Student: The target is a legumin type B-like protein from Pentapetalae, possibly just one domain of it. What is the site like?

Tutor: It combines strands bearing aromatic and aliphatic side chains with loops carrying several charged residues. All structures and binding outcomes here are computed, not measured.

Student: The target sequence is: METDLSPKLAKKVYGGDGGAYYAWCPEELPMLRQGNIGAAKLALEKNGFALPRYSDSAKVAYVLQGSGVAGVVLPEKEEKVVAIKKGDAIALPFGVVTWWYNKEDTELVVLFLGDTKTGHKAGSFTDFYLTGSNGIWRCARY

The starting nanobody is: DVQLVESGGGLVQPGGSLRLSCAASESSFSKYTMAWYRQGPGEQRELVAVILSDGNAGYADSVKGRFTISRDNAKNMVYLLMSNLRPEDTAVYYCNRIRGSPWGQGTQVTVSS

Predicted starting complex, target first:
């Protein structure tokens, strides 16, 4: 019938001791499907580590809050570890593997926006994990 | 390319301990996040522990408090100290960088009474 334009909150997709990952779903935001736009966010508590993953979509990651470290591994390339802070953006081309880590007390919040045109589902990211399961761990020094 | 050789596995009784070793063949090892994975019979390989270049470590819930990952960058070594082993820890254990290829042969850990 009518397209629902009401603003929506992201829904939790998975989490763990170190934080959670959220996505805006095209079922609740139909214009994401129509526009082939994916949207998700990652929230990491202190010592939160988001396990390595890659996506069926190219994305921009934008740091909404906090600071931390990201690992970025292009196909056939060495891992690059970069410091990130509020306001930073990182381009994440198709096939890149990323992990995210918050060493600071302030919650790290990263927004992911991307083009889902070549993805498995319009308006939604499909993420894949390097062997094993998804998750967000809490790290410690020992 | 980094070549990785796992060792230290064996047969152990429940409650026992083992220390796995991973030898890396090349320089630049100290810059990588390193990890231990395991693969049980008929299962997919799963991430068990990670160690970041700064020495901070993370663990899967199933092993937290029992396993300790460590690294010796001068020797290009990664270790996994496994304590209070359980039958469900039975698997082939592999080490690797976060980007997982190529895999070594792994080292078999069998926990059985």
């Amino acid at each position: 019938m009518e397209t629902d334009l009401s603003p929506k909150l992201a829904k939790k997709v998975y989490g763990g001791d170190g934080g959670a990952y959220y996505a805006w779903c095209p079922e609740e935001l139909p214009m994401l499907r129509q526009g082939n736009i994916g949207a998700a966010k990652l929230a990491l508590e202190k010592n939160g580590f988001a396990l390595p993953r890659y996506s069926d979509s190219a994305k921009v990651a934008y740091v909404l809050q906090g600071s931390g470290v990201a690992g970025v591994v292009l196909p056939e390339k060495e891992e690059k570890v970069v410091a990130i802070k509020k306001g930073d953006a990182i381009a994440l081309p198709f096939g890149v593997v990323t992990w995210w880590y918050n060493k600071e007390d302030t919650e790290l919040v990263v927004l992911f926006l991307g083009d889902t045109k070549t993805g498995h589902k319009a308006g939604s990211f499909t993420d894949f994990y390097l062997t094993g399961s998804n998750g967000i761990w809490r790290c410690a020094r020992y | 390319d980094v070549q990785l050789v796992e060792s230290g596995g064996g047969l152990v009784q429940p409650g026992g301990s083992l220390r796995l070793s991973c030898a890396a063949s090349e320089s630049s090892f100290s810059k990588y996040t390193m990890a231990w994975y395991r693969q049980g019979p008929g299962e997919q390989r799963e991430l068990v522990a990670v160690i970041l270049s700064d020495g901070n470590a993370g663990y899967a819930d199933s092993v937290k408090g029992r396993f300790t990952i460590s690294r010796d960058n001068a020797k290009n070594m990664v270790y996994l100290l496994m304590s209070n082993l359980r039958p469900e820890d039975t698997a082939v254990y592999y080490c690797n960088r976060i980007r997982g290829s190529p895999w070594g042969q792994g080292t078999q850990v069998t926990v059985s009474s």

What's the binding verdict on T33R, in the binder's CDR1?

Tutor: Very unfavorable: much weaker predicted binding. T33 hydrogen-bonds to target E79, so arginine might seem a natural partner, but the variant cannot be placed reliably on the target. The long side chain may not fit. The starting nanobody remains the working design.

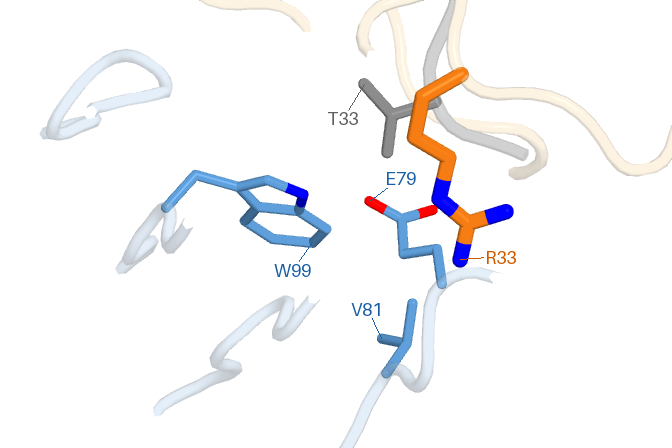
T33R near target E79, V81 and W99, with the old side chain gray, the new one orange and target residues blue. Each close-up shows one of several predicted models, with close polar atoms joined by dashes; the description keeps to bonds found in a majority of the models.

Student: Is the S101W variant, in CDR3, predicted to bind more strongly?

Tutor: Yes, it appears to. Serine has no lasting contact, whereas tryptophan rests against target E76, probably helped by its broad ring. Binder L52 also gains contact with target C139, and binder R97 forms a salt bridge with target E78. S101W joins the working design.

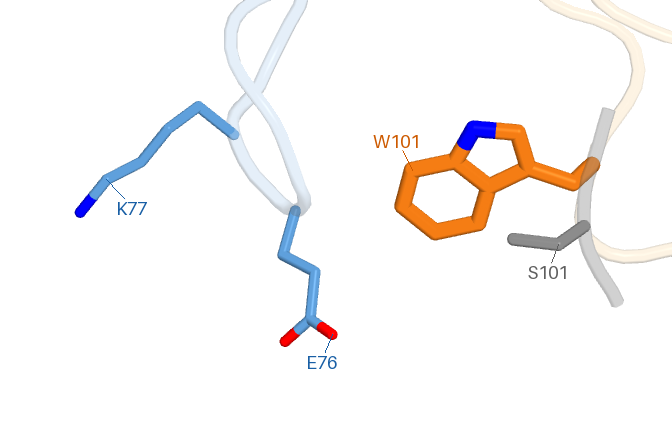
S101W with target E76 and K77.

Student: Does Y32K, in CDR1, improve affinity?

Tutor: No, predicted affinity drops. Lysine replaces tyrosine's hydrogen bond to target E78 with a salt bridge, but binder R97 loses its own bridge to that glutamate. The positive side chains may compete for it, and new contacts from binder T33 and R99 apparently don't compensate.

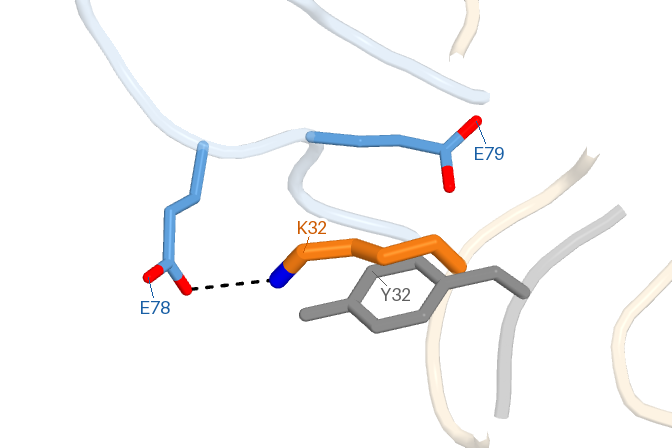
Y32K with target E78 and E79.

Student: Say what L52I and Y59K in CDR2, with I98R and R99D in CDR3, do to the interaction.

Tutor: They are predicted to loosen it greatly, leaving no trustworthy bound arrangement. Binder L52 and I98 normally cover a hydrophobic patch around target F49, while Y59 and R99 only graze the target. Burying a charge at 98 could be costly, but no substitution can be blamed alone.

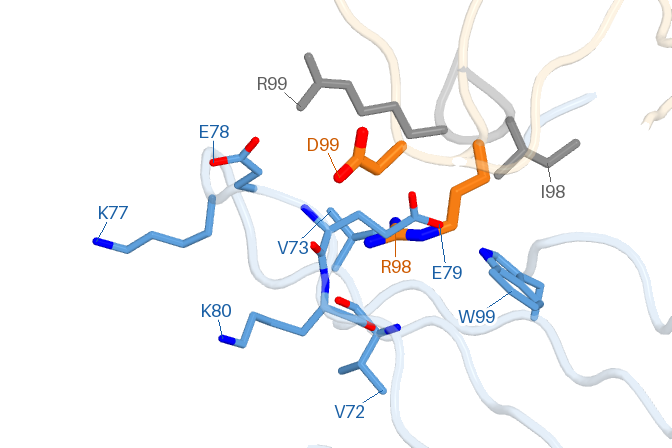
I98R and R99D, laid onto the earlier design's pose, with target V73, K77, E78, E79 and W99.

Student: What's the verdict on R97P, in CDR3?

Tutor: Unfavorable: weaker predicted binding. The salt bridge to target E78 disappears, and proline offers no lasting contact in return. It may also constrain the loop's backbone.

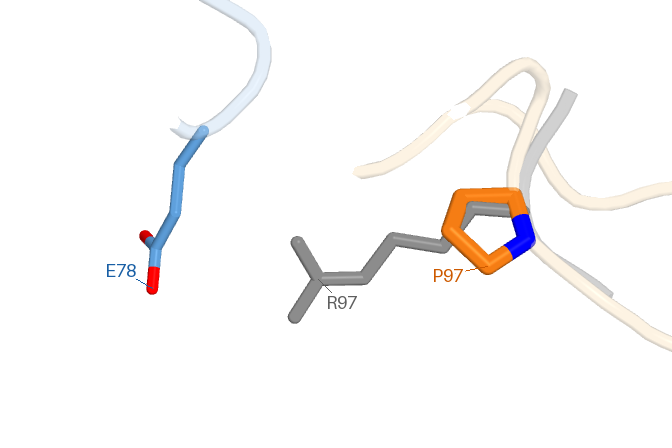
R97P with target E78.

Student: Is the CDR2 variant with G55P, A57S, G58T and Y59H predicted to bind more strongly?

Tutor: No, it appears to bind far more weakly, and it sits differently on the target. The backbone hydrogen bond between binder A57 and target A140 is gone, positions 55 and 58 lose their light contacts, and H59 lies against target K103. Replacing both glycines may disfavor the loop shape needed here, though the effects can't be separated.

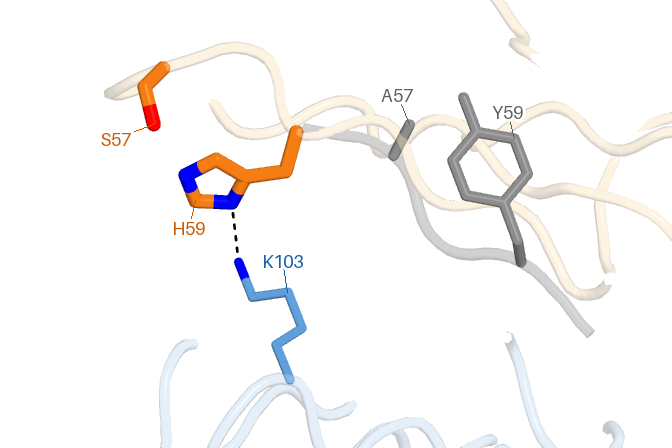
A57S and Y59H with target K103, the old binder laid onto the new pose.

Student: Does G58T alone improve affinity?

Tutor: No, computed affinity drops. Glycine only brushes the target, while threonine presses against target F49, W137 and C139 and hydrogen-bonds to the R138 backbone. However, binder V50, L52 and N56 lose their packing against target W137, C139 and A140, respectively. Despite gains in CDR1, the added side chain seems to prop its neighbors away.

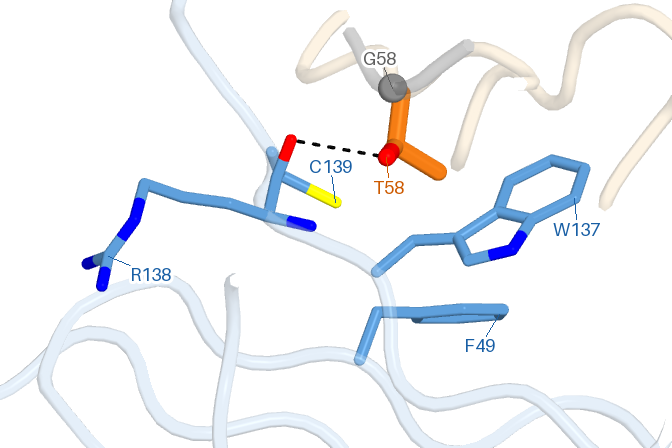
G58T with target F49, W137, R138 and C139.

Student: Say what D54L, G58N, I98L and R99G do together.

Tutor: They loosen the modelled interaction, and the binder shifts. Position 54 loses its backbone hydrogen bond to target R141, and L98 keeps target P52 but leaves F49 and W99. Although N58 reaches target F49 and L51, binder L47 and V50 come off target W137. Position 99 stays marginal. Lost hydrophobic packing is a plausible shared cause.

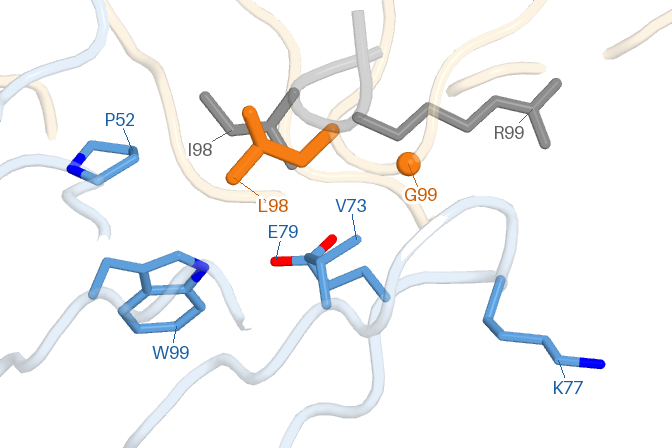
I98L and R99G with target P52, V73, K77, E79 and W99, the old binder laid onto the new pose.

Student: What's the verdict on G58A?

Tutor: Unfavorable: binding is predicted to weaken. Alanine meets target W137 and C139, but binder V50, L52 and N56 lose the same contacts as with threonine. Even a methyl group seems too much here. The working design still carries only S101W.

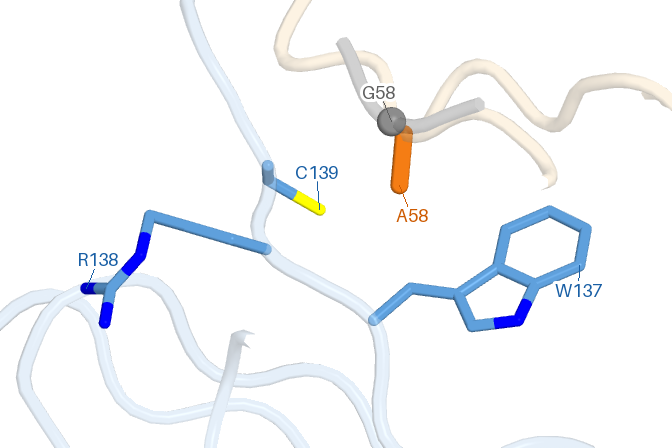
G58A with target W137, R138 and C139.

Student: Is the variant with Y32L, L52W, A57M and G100R predicted to bind more strongly?

Tutor: Yes, it appears to. In CDR2, W52 keeps leucine's contacts with target F49, Y101 and C139 and adds W99, plausibly because a large ring suits this aromatic patch. M57 retains the backbone bond to target A140 and reaches Y142. In CDR3, R100 lies against target E78, where glycine had no lasting contact. L32 gives up the hydrogen bond to E78, and binder K64 loses its salt bridge to target D17. All four substitutions enter the working design, with none credited alone.

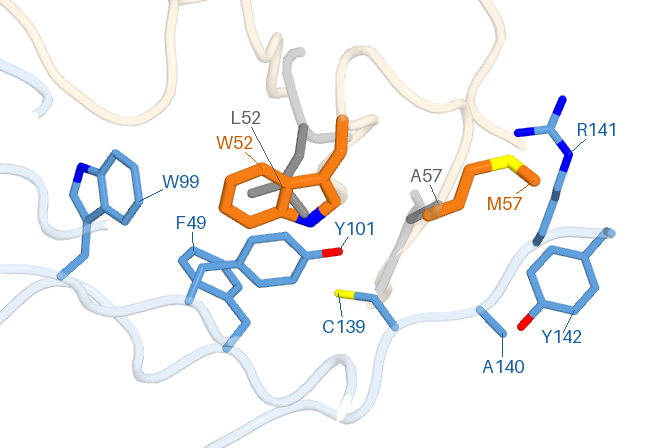
L52W and A57M with target F49, W99, Y101, C139, A140 and Y142.

Student: Does R99F improve affinity?

Tutor: Yes, predicted affinity improves. Arginine at this stage lies against target V73 and L130. Phenylalanine contacts target P52, V97 and L130 and keeps the backbone hydrogen bond to E79. These nonpolar neighbors probably suit a ring better than a charge. Binder W101 also gains target V73 and P75. R99F is carried forward.

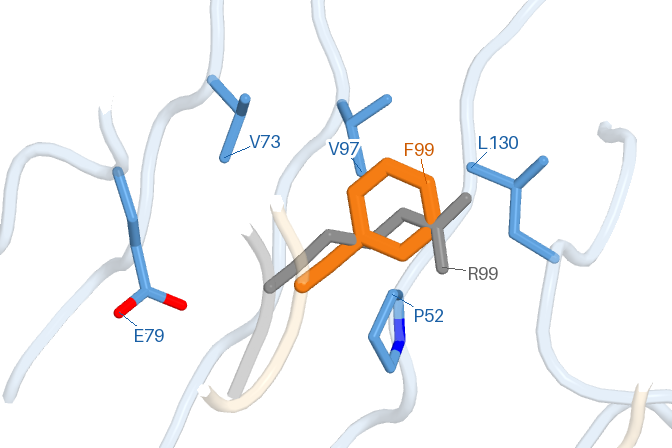
R99F with target P52, V73, E79, V97 and L130.

Student: Say what G58F does to the interaction.

Tutor: It is predicted to loosen it greatly. The ring contacts target F49, W137, R138 and C139, but binder L47, N56 and M57 lose their hold on target L51, A140 and R141, respectively. As with alanine and threonine, added bulk seems to cost the surrounding fit.

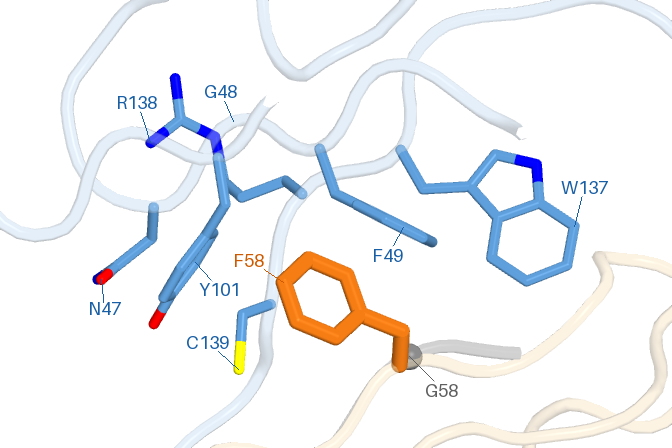
G58F with target F49, Y101, W137, R138 and C139.

Student: What's the verdict on W52F, Y59W, F99Y and R100K together?

Tutor: Unfavorable: weaker predicted binding. F52 no longer reaches target W99, and K100 touches target E78 without the salt bridge R100 now makes in the working design. Y99 trades target P52 for V73, which binder W101 loses. W59 meets target Y142 just as tyrosine does. Each change is conservative, but their costs may add up.

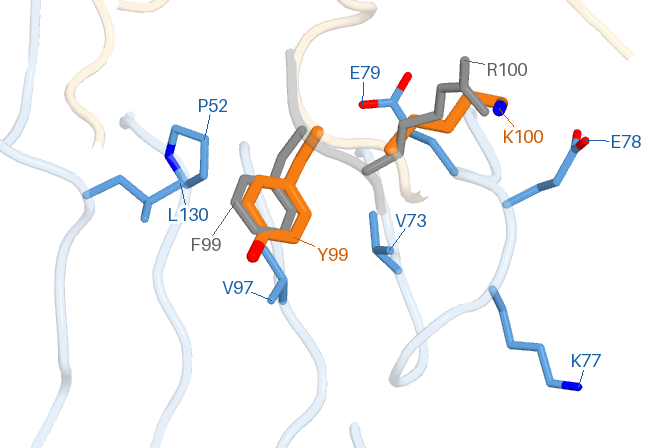
F99Y and R100K with target P52, V73, E78, E79, V97 and L130.

Student: Is the T33S variant predicted to bind more strongly?

Tutor: Yes, it appears to, and it joins the working design. By now threonine has no lasting target contact, and neither does serine. Binder W101 gains target V97 while binder I98 loses target P52, so the contacts don't clearly explain the gain.

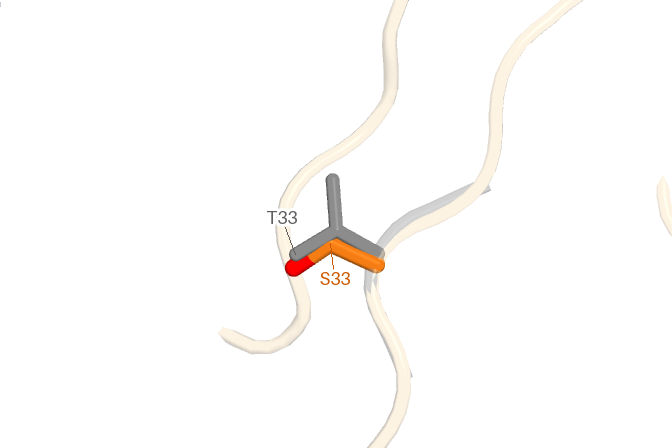
T33S, with no target residue close enough to be drawn.

Student: Does G55E, in CDR2, improve affinity?

Tutor: No, predicted affinity is about steady. Glutamate forms a salt bridge with target R141, which glycine only skims. The cost of pulling water away from those charges may offset the attraction. G55 stays.

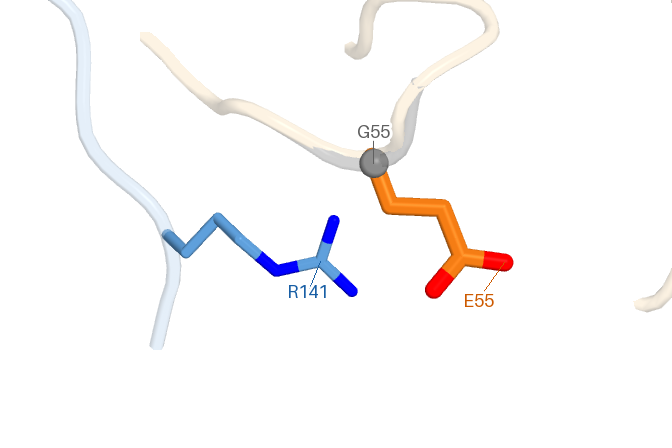
G55E with target R141.

Student: Which design is best overall?

Tutor: The one carrying Y32L, T33S, L52W, A57M, R99F, G100R and S101W. It is predicted to bind far better than the start, with a confidently modelled interface.

Its sequence is: DVQLVESGGGLVQPGGSLRLSCAASESSFSKLSMAWYRQGPGEQRELVAVIWSDGNMGYADSVKGRFTISRDNAKNMVYLLMSNLRPEDTAVYYCNRIFRWPWGQGTQVTVSS

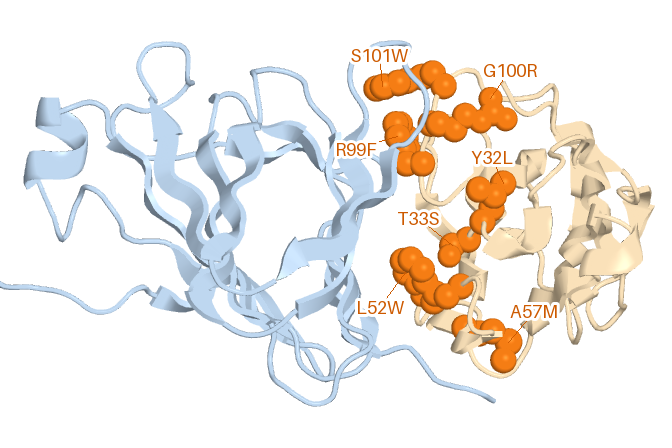
The whole final complex, with the target pale blue, the binder pale orange and side chains that differ from the start as orange spheres.

Student: What does this target want from a binder?

Tutor: The predictions favor hydrophobic coverage. Binder W52 and I98 cover target F49 and W99, while binder L47, V50 and A60 meet target W137. Aromatic side chains suit binder positions 99 and 101, facing target P52, V73, V97 and L130.

Backbone hydrogen bonds frame that packing: binder R45 and L47 with target G132 and T131, binder M57 with target A140, and binder I98 and F99 with target E79. The predictions also favor keeping arginine at binder 97, which pairs with E79 in the final design, and a small residue at 33.

They disfavor arginine at 33, lysine at 32, proline at 97 and, less certainly, a charge at 98. At binder 58 they favor glycine over every replacement tried, since contacts gained there come with contacts lost nearby.